# Exploring a nanobody against a copper chaperone

The target is a copper chaperone from Microbacterium sp.: MTVQTYTVEGMTCGHCAAAVSREVGAIPGVVEARVDVSAKTLEIDTTTAVGDDRVGAAVAEAGYTLVGRA

The starting nanobody, numbered sequentially along its chain, is: QVQLQESGGGLVQAGGSLRLSCAKSGRNLIVLEMGWFRQAPGKEREFVAAIEGSSGSTNYADSVKGRFTILRDKGMNTAYLQMNSLEPEDTAVYYCAALLVDPERGIFIFFWGQGTQVTVSS

Predicted starting complex, target first:
Amino acid sequence: MTVQTYTVEGMTCGHCAAAVSREVGAIPGVVEARVDVSAKTLEIDTTTAVGDDRVGAAVAEAGYTLVGRA
Amino acid sequence: QVQLQESGGGLVQAGGSLRLSCAKSGRNLIVLEMGWFRQAPGKEREFVAAIEGSSGSTNYADSVKGRFTILRDKGMNTAYLQMNSLEPEDTAVYYCAALLVDPERGIFIFFWGQGTQVTVSS
């Protein structure tokens, strides 16, 4: 189990966080995704390491931008 | 602090029916959505059905429309997947997923259950 933590640009509301959580949570290997709107962070618990590019693609699919590892 | 427990899986003949249950327990967070996904051997996990907590709106994958029904209890502690007219291609591990919010912390959480096996024999 590995925890990966990221900063996400543009998340200002609950709808934003819900969308990011759903898209990122669907990535193979992700067991749990946690989004903190005020801190603008995304944490994921993974069974196998998930590439940053894949996380970024999922965040982009939700309509937001992955800034990088936090 | 919050757990999802799937049940109701098993072996069934083609054309048969099963009902899966997903029970949420632990801390009483606001449930935004509950849903089901499935993963067949050698395939990626795919969406099956979801139900929204407040509206009760449902959404289904095209492959299961008309055969599967997602339901919930009024307390939003349990979601069900009624599976009718089962086909061998429905064989998979079925996973429950939930999207919750902790309103005190402003944190949104999406997480998976452990899965329950459904096997449809011809």

Every structure and binding outcome here comes from prediction, and none has been measured.

## Leucine 99 to lysine, isoleucine 107 to valine

In the binder's CDR3 loop, Leu99 rests against target Ala18 and Arg22, and Ile107 against target Asp36. Is the variant with these replacements a stronger binder? No, it is predicted to be far weaker, so the starting design remains the running best.

No reliable pose emerges, leaving no contacts to inspect. One possibility is that the target's Arg22 repels the lysine.

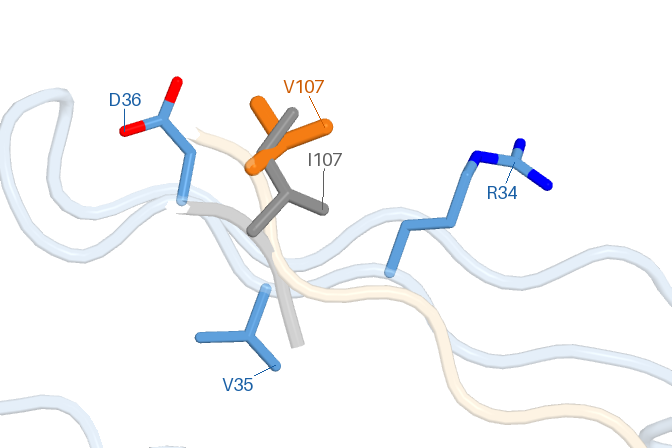
Isoleucine 107 to valine, with the old side chain gray, the new one orange, and target Arg34, Val35 and Asp36 blue. Dashes in these pictures mark polar contacts in a single prediction; the text follows the consensus of the predictions, so the two can differ.

## Isoleucine 107 to leucine, isoleucine 109 to arginine, phenylalanine 110 to glycine

Binder Ile107 touches target Asp36, Ile109 lies against target Glu32 and Arg34, and Phe110 covers Ser21, Arg22 and Gly25 on the target's helix. Does this variant outperform the running best at binding? No, it is predicted to underperform by a wide margin.

The binder cannot be placed with confidence. Losing the ring probably removes useful packing, though any of the replacements could contribute.

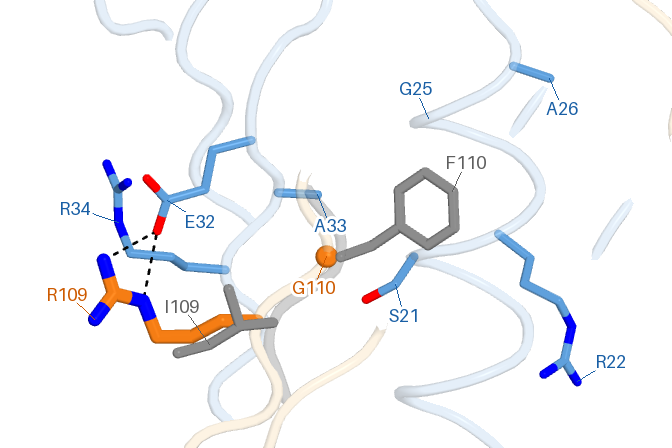
Phenylalanine 110 to glycine and isoleucine 109 to arginine, with target Ser21, Arg22 and Arg34.

## Glycine 106 to valine, phenylalanine 110 to serine, phenylalanine 111 to leucine

In CDR3, Gly106 grazes target Val35 through Val37, Phe110 covers the helix, and Phe111 leans on target Glu32. Which binds more tightly, this variant or the running best? The running best does, in the prediction.

Ser110 hydrogen-bonds to target Ser21 but gives up Arg22 and Gly25, while Val106 and Leu111 change little. Gains elsewhere, including a salt bridge from binder Arg105 to target Asp36, apparently cannot make up for the ring.

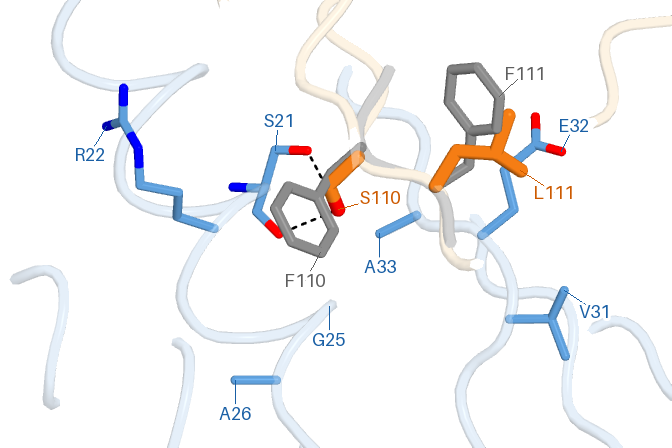
Phenylalanine 110 to serine and phenylalanine 111 to leucine, with target Ser21 and Glu32.

## Leucine 99 to arginine, glycine 106 to arginine, isoleucine 109 to valine

Binder Leu99 meets target Ala18 and Arg22, Gly106 skims the surface, and Ile109 touches target Glu32 and Arg34. Is this variant a stronger binder? No, its modelled binding is much weaker.

Arg99 keeps only target Arg22, Arg106 makes a backbone hydrogen bond with target Val37, and Val109 retains its partners. Placing a positive charge against Arg22 is a plausible cost.

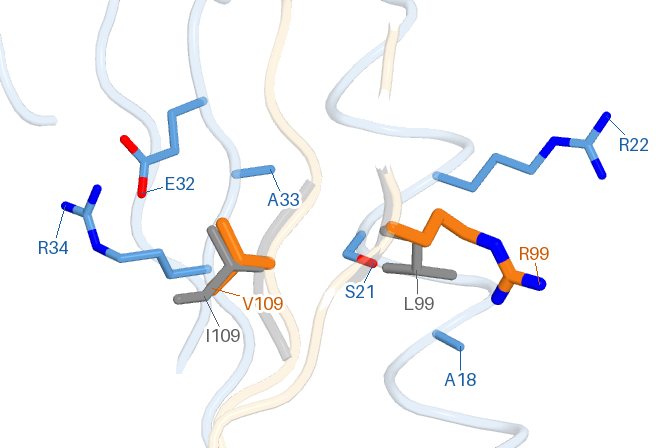
Isoleucine 109 to valine and leucine 99 to arginine, with target Arg22, Glu32 and Arg34.

## Phenylalanine 108 to tyrosine, phenylalanine 110 to asparagine

Phe108 in CDR3 nestles among target Gly14, Ala17, Ala18 and Val37, while Phe110 sits farther along the helix. Does this variant outperform the running best? No, it is expected to bind less well.

Tyr108 loses target Ala18 and Val37, though its backbone bonds to Ser21. Asn110 packs against target Ser21 alone. Reduced coverage at either position could explain the decline.

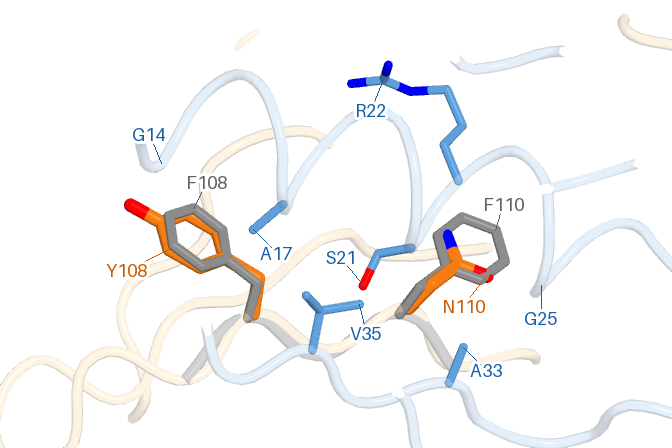
Phenylalanine 108 to tyrosine and phenylalanine 110 to asparagine, with target Ala17 and Ser21.

## Phenylalanine 108 to tyrosine, phenylalanine 111 to asparagine

Binder Phe108 occupies the patch around target Ala17, and Phe111 lies against target Glu32. Compare this variant with the running best: which binds more tightly? The variant is predicted to, and both replacements carry forward.

Tyr108 keeps the old ring's contacts, and Asn111 adds a hydrogen bond to Glu32. An amide likely suits that carboxylate better than a nonpolar ring does, although neither replacement is tested alone.

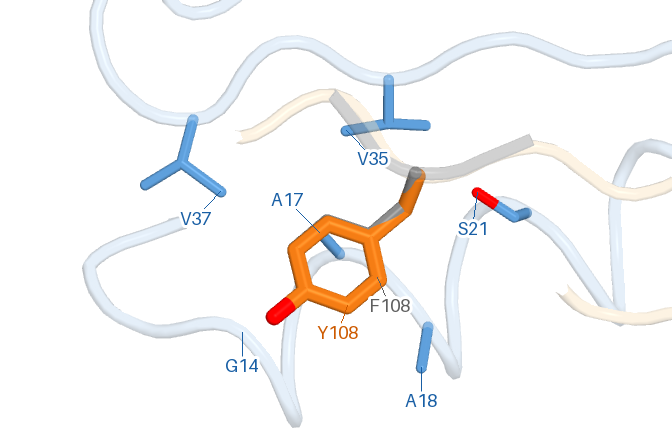
Phenylalanine 108 to tyrosine, with target Gly14, Ala17, Ala18 and Val37.

## Leucine 99 to asparagine, phenylalanine 110 to tyrosine, asparagine 111 to threonine

Binder Leu99 now touches target Ala18, Phe110 spans target Ser21, Arg22 and Gly25, and Asn111 bonds to target Glu32. Is this variant a stronger binder? Yes, it is computed to be stronger and becomes the running best.

Asn99 gains a hydrogen bond to Ser21, while Tyr110 and Thr111 preserve their predecessors' contacts. The combination may work by adding a polar contact while keeping a ring on the helix.

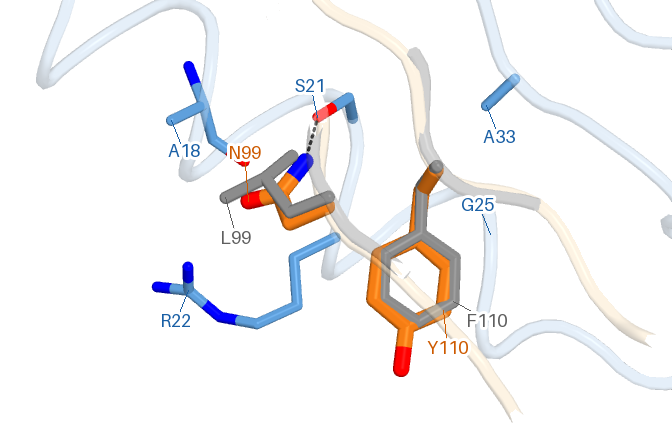
Phenylalanine 110 to tyrosine and leucine 99 to asparagine, with target Ala18, Ser21 and Arg22.

## Leucine 32 to phenylalanine, glutamate 33 to tryptophan, asparagine 99 to histidine

In the binder's CDR1, Leu32 brushes target Ala18, and Glu33, originally salt-bridged to target Arg22, now only grazes it. Binder Asn99 bonds to target Ser21. Does this variant outperform the running best? No, its predicted binding falls far short.

His99 keeps the bond and adds packing against Ala18, Phe32 remains peripheral, and Trp33 finds no lasting contact. These contacts do not explain so large a loss.

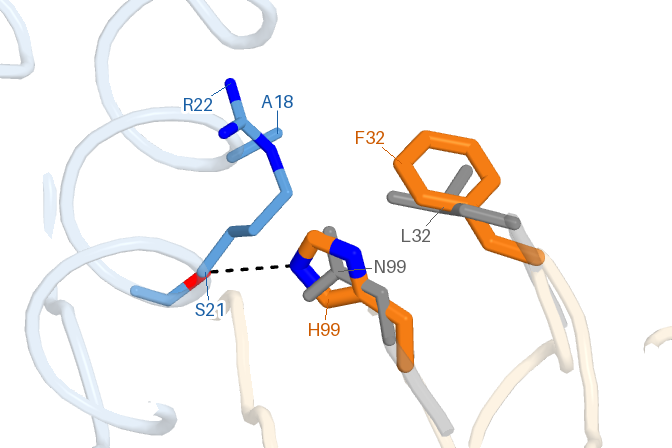
Asparagine 99 to histidine and leucine 32 to phenylalanine, with target Ala18 and Ser21.

## Isoleucine 107 to phenylalanine, threonine 111 to glutamate

Binder Ile107 rests on target Asp36, and Thr111 hydrogen-bonds to target Glu32. Which holds the target more tightly, this variant or the running best? The running best does, by a large predicted margin.

Phe107 still meets Asp36, but Glu111 loses the hydrogen bond and puts its negative charge beside Glu32. Repulsion probably outweighs a new bond from binder Asn99 to the backbone of target Ala18.

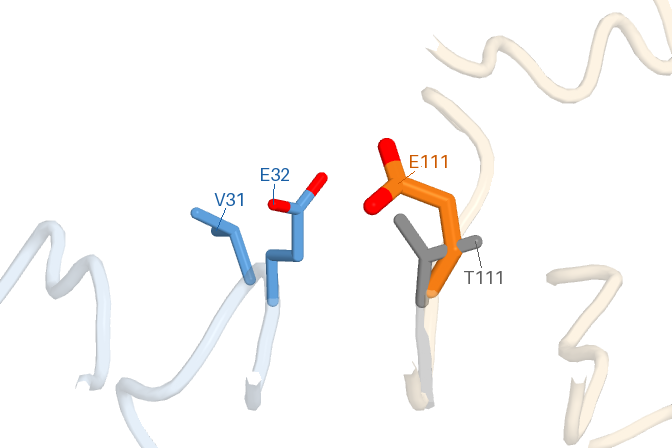
Threonine 111 to glutamate, with target Val31 and Glu32.

## Asparagine 99 to isoleucine, arginine 105 to tyrosine, tyrosine 108 to threonine

In CDR3, Asn99 bonds to target Ser21, Arg105 just reaches target Asp36, and Tyr108 covers the patch around target Ala17. Is this variant a stronger binder? No, it is modelled as weaker.

Ile99 cannot supply the hydrogen bond, Tyr105 has no steady partner, and Thr108 packs against Ala17 alone. The running best's backbone bond between binder Gly106 and target Val37 also disappears, so several losses may add up.

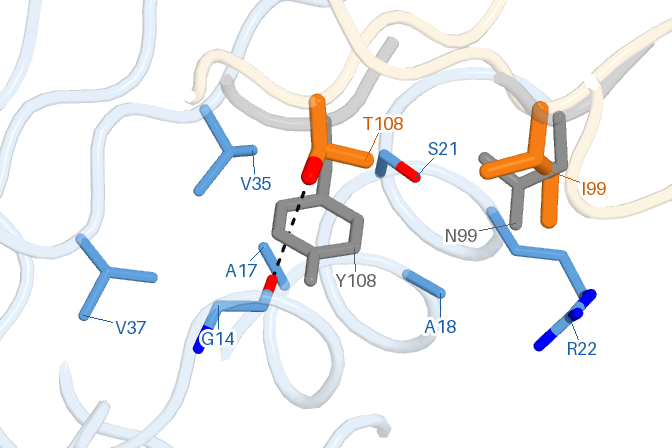
Tyrosine 108 to threonine and asparagine 99 to isoleucine, with target Ala17, Ser21 and Val37.

## Leucine 32 to lysine, isoleucine 107 to valine, isoleucine 109 to leucine

Binder Leu32 brushes target Ala18, while Ile107 and Ile109 lie along the target's strand at Asp36, Arg34 and Glu32. Does this variant outperform the running best at binding? No, it is predicted to underperform.

Lys32 settles against Ala18, but Val107 scarcely reaches Asp36 and Leu109 loses Glu32. Isoleucine's length and its branch near the backbone may suit this strand.

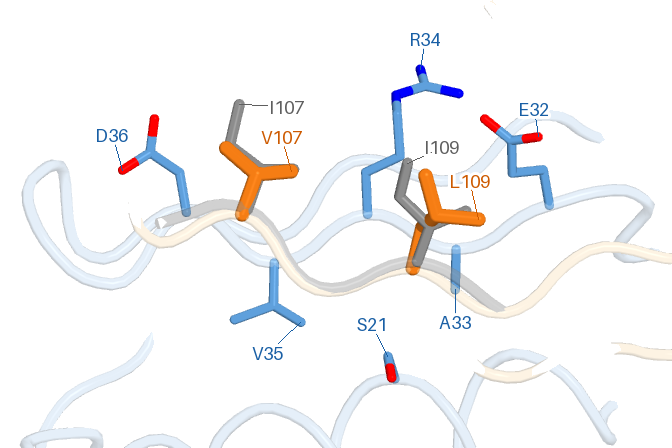
Isoleucine 109 to leucine and isoleucine 107 to valine, with target Glu32, Arg34 and Asp36.

## Glutamate 33 to glutamine, tyrosine 108 to isoleucine, tyrosine 110 to arginine

Binder Glu33 grazes target Arg22, and both tyrosines rest on the target's helix. Compare this variant with the running best: which binds more tightly? The prediction strongly favors the running best.

Gln33 has no steady contact, Ile108 loses target Gly14 and Val37, and Arg110 loses target Arg22 and Gly25. Binder Gly106 also loses its backbone bond. A flexible, charged chain is probably a poor substitute for the ring at 110.

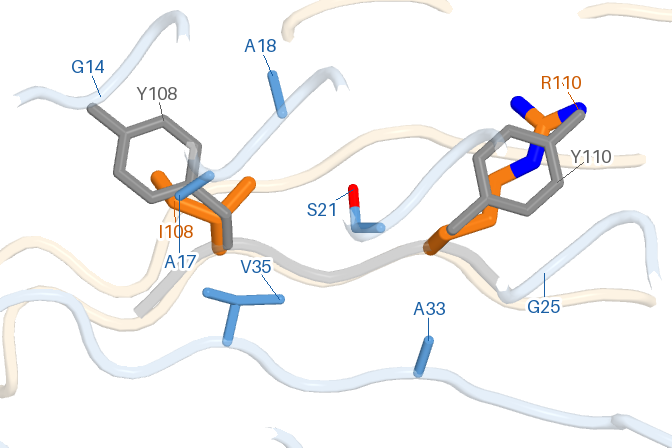
Tyrosine 108 to isoleucine and tyrosine 110 to arginine, with target Ala17, Ser21 and Gly25.

## Arginine 105 to lysine, tyrosine 110 to arginine, threonine 111 to tyrosine

Binder Arg105 skims target Asp36, Tyr110 covers the helix, and Thr111 bonds to target Glu32. Is this variant a stronger binder? No, it is expected to be far weaker.

Lys105 stays marginal, and Arg110 misses target Gly25. Tyr111 lies against target Val31 and Glu32 without the hydrogen bond, and binder Asn99 releases target Ser21. Poorer helix coverage and lost polar contacts likely share the blame.

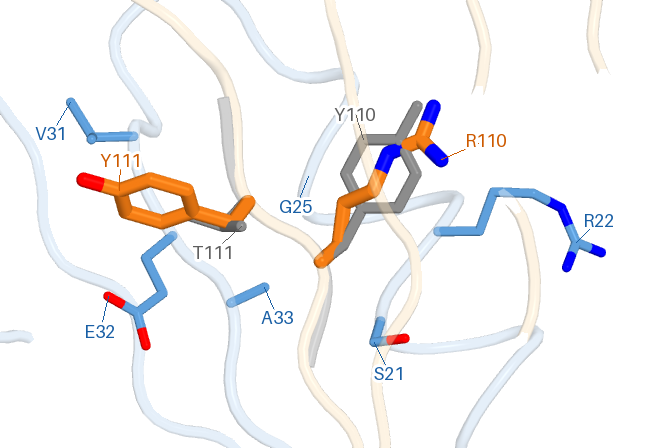
Tyrosine 110 to arginine and threonine 111 to tyrosine, with target Arg22, Gly25 and Glu32.

## Leucine 32 to lysine, glutamate 33 to isoleucine, isoleucine 107 to valine

Binder Leu32 and Glu33 lightly touch target Ala18 and Arg22, respectively, and Ile107 meets target Asp36. Does this variant outperform the running best? No, its computed binding is weaker.

Neither new CDR1 residue holds a contact, while Val107 keeps Asp36. The contacts explain little, though a more positive CDR1 may be unwelcome near Arg22.

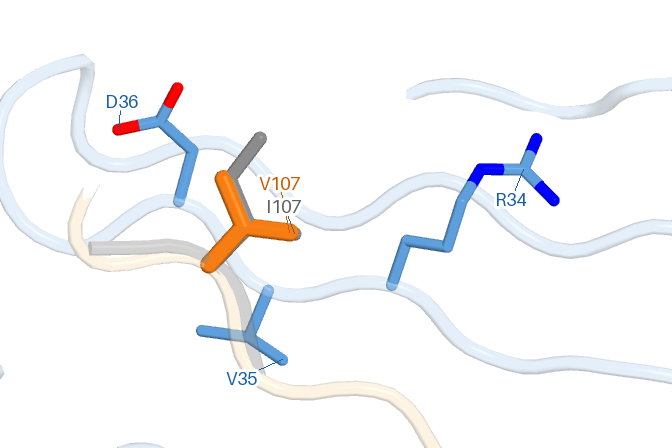
Isoleucine 107 to valine, with target Arg34, Val35 and Asp36.

## Glycine 106 to glutamate, tyrosine 110 to leucine

Binder Gly106 shares a backbone hydrogen bond with target Val37, and Tyr110 covers target Ser21, Arg22 and Gly25. Which binds more tightly, this variant or the running best? The running best is predicted to.

Both new residues keep the same partners, so the cause is unclear. Leucine may fit the helix less closely than a flat ring, or glutamate may be unfavorable near target Asp36.

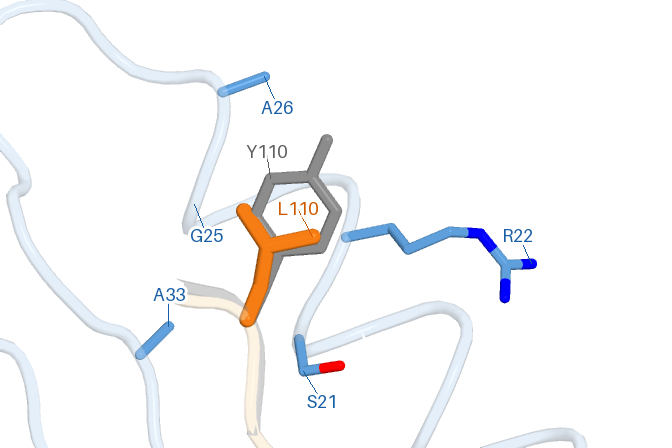
Tyrosine 110 to leucine, with target Ser21, Arg22 and Gly25.

## Arginine 105 to tyrosine, tyrosine 108 to arginine, threonine 111 to leucine

Binder Arg105 brushes target Asp36, Tyr108 fills the patch around target Ala17, and Thr111 bonds to target Glu32. Is this variant a stronger binder? No, it is modelled as much weaker.

Tyr105 has no steady contact, Arg108 loses target Val37, and Leu111 touches Glu32 without bonding. Binder Asn99 and Gly106 lose their hydrogen bonds too. A charge on the largely nonpolar patch may compound these losses.

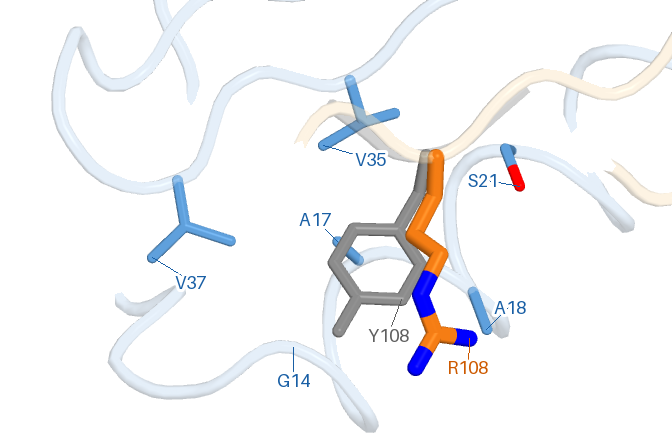
Tyrosine 108 to arginine, with target Gly14, Ala17, Ala18 and Val37.

## Asparagine 99 to serine, tyrosine 108 to alanine, tyrosine 110 to tryptophan

Binder Asn99 bonds to target Ser21, Tyr108 touches target Gly14, Ala17, Ala18 and Val37, and Tyr110 covers target Ser21, Arg22 and Gly25. Does this variant outperform the running best at binding? Yes, it is predicted to, and all its replacements carry forward.

Ser99 loses the bond, Ala108 keeps the two alanines and its backbone bond to target Val35, and Trp110 retains tyrosine's partners. The contacts alone do not explain the gain. Tryptophan's broader ring may cover the helix better, perhaps helped by smaller neighbors.

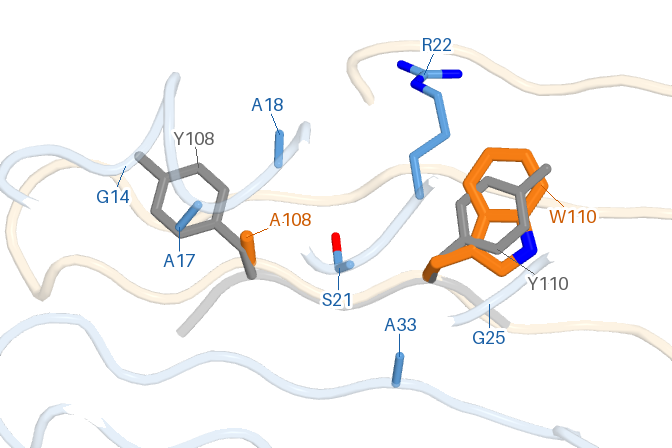
Tyrosine 108 to alanine and tyrosine 110 to tryptophan, with target Ala17, Ser21 and Gly25.

## Arginine 105 to isoleucine, glycine 106 to proline, threonine 111 to glycine

Binder Arg105 grazes target Asp36 and Ser38, Gly106 bonds to the backbone of target Val37, and Thr111 bonds to target Glu32. Which binds more tightly, this variant or the running best? The running best does, as modelled.

Ile105 loses contact, while Pro106 keeps the backbone bond and adds packing against Val37. Gly111 gives up the bond to Glu32, a plausible cost even though the backbone of binder Val2 now bonds there.

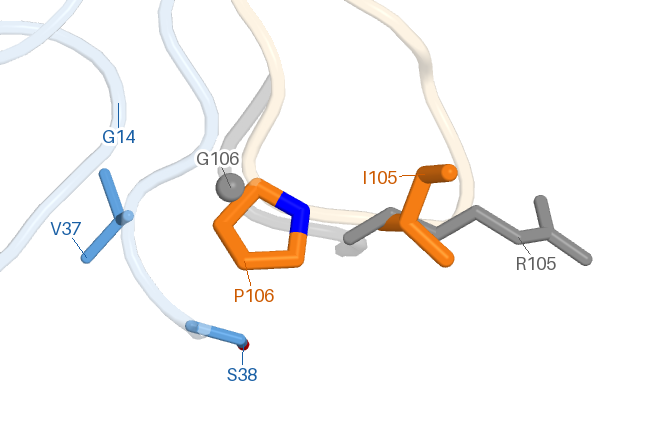
Glycine 106 to proline and arginine 105 to isoleucine, with target Val37 and Ser38.

## What this target wants from a binder

The best design overall carries Ser99, Ala108, Trp110 and Thr111 and is predicted to bind far better than the start: QVQLQESGGGLVQAGGSLRLSCAKSGRNLIVLEMGWFRQAPGKEREFVAAIEGSSGSTNYADSVKGRFTILRDKGMNTAYLQMNSLEPEDTAVYYCAASLVDPERGIAIWTWGQGTQVTVSS

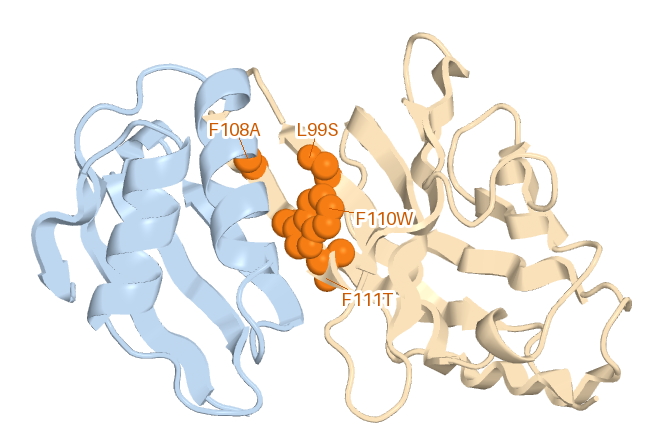
The final complex, with the target pale blue, the binder pale orange, and side chains that differ from the start as orange spheres.

Binder residues 106 to 112 carry the confidently predicted interface. The backbones of Gly106, Ala108, Trp110 and framework Trp112 pair with target Val37, Val35, Ala33 and Val31, respectively, much like an added sheet strand.

Along this stretch, the predictions favor an aromatic ring at 110 over the target's helix and a compact, neutral hydrogen-bond donor at 111 beside target Glu32. They also favor keeping Gly106, Ile107 and Ile109, while Trp112 is never varied. Position 108 accepts a ring or, alongside Trp110, alanine, and the better designs have a small polar residue at 99.

The predictions disfavor variants with a nonaromatic residue at 110, glutamate at 111, or positive charge at 99 or 108, and no variant altering CDR1 improves. Because the replacements always come in groups, each preference is an inference from combinations.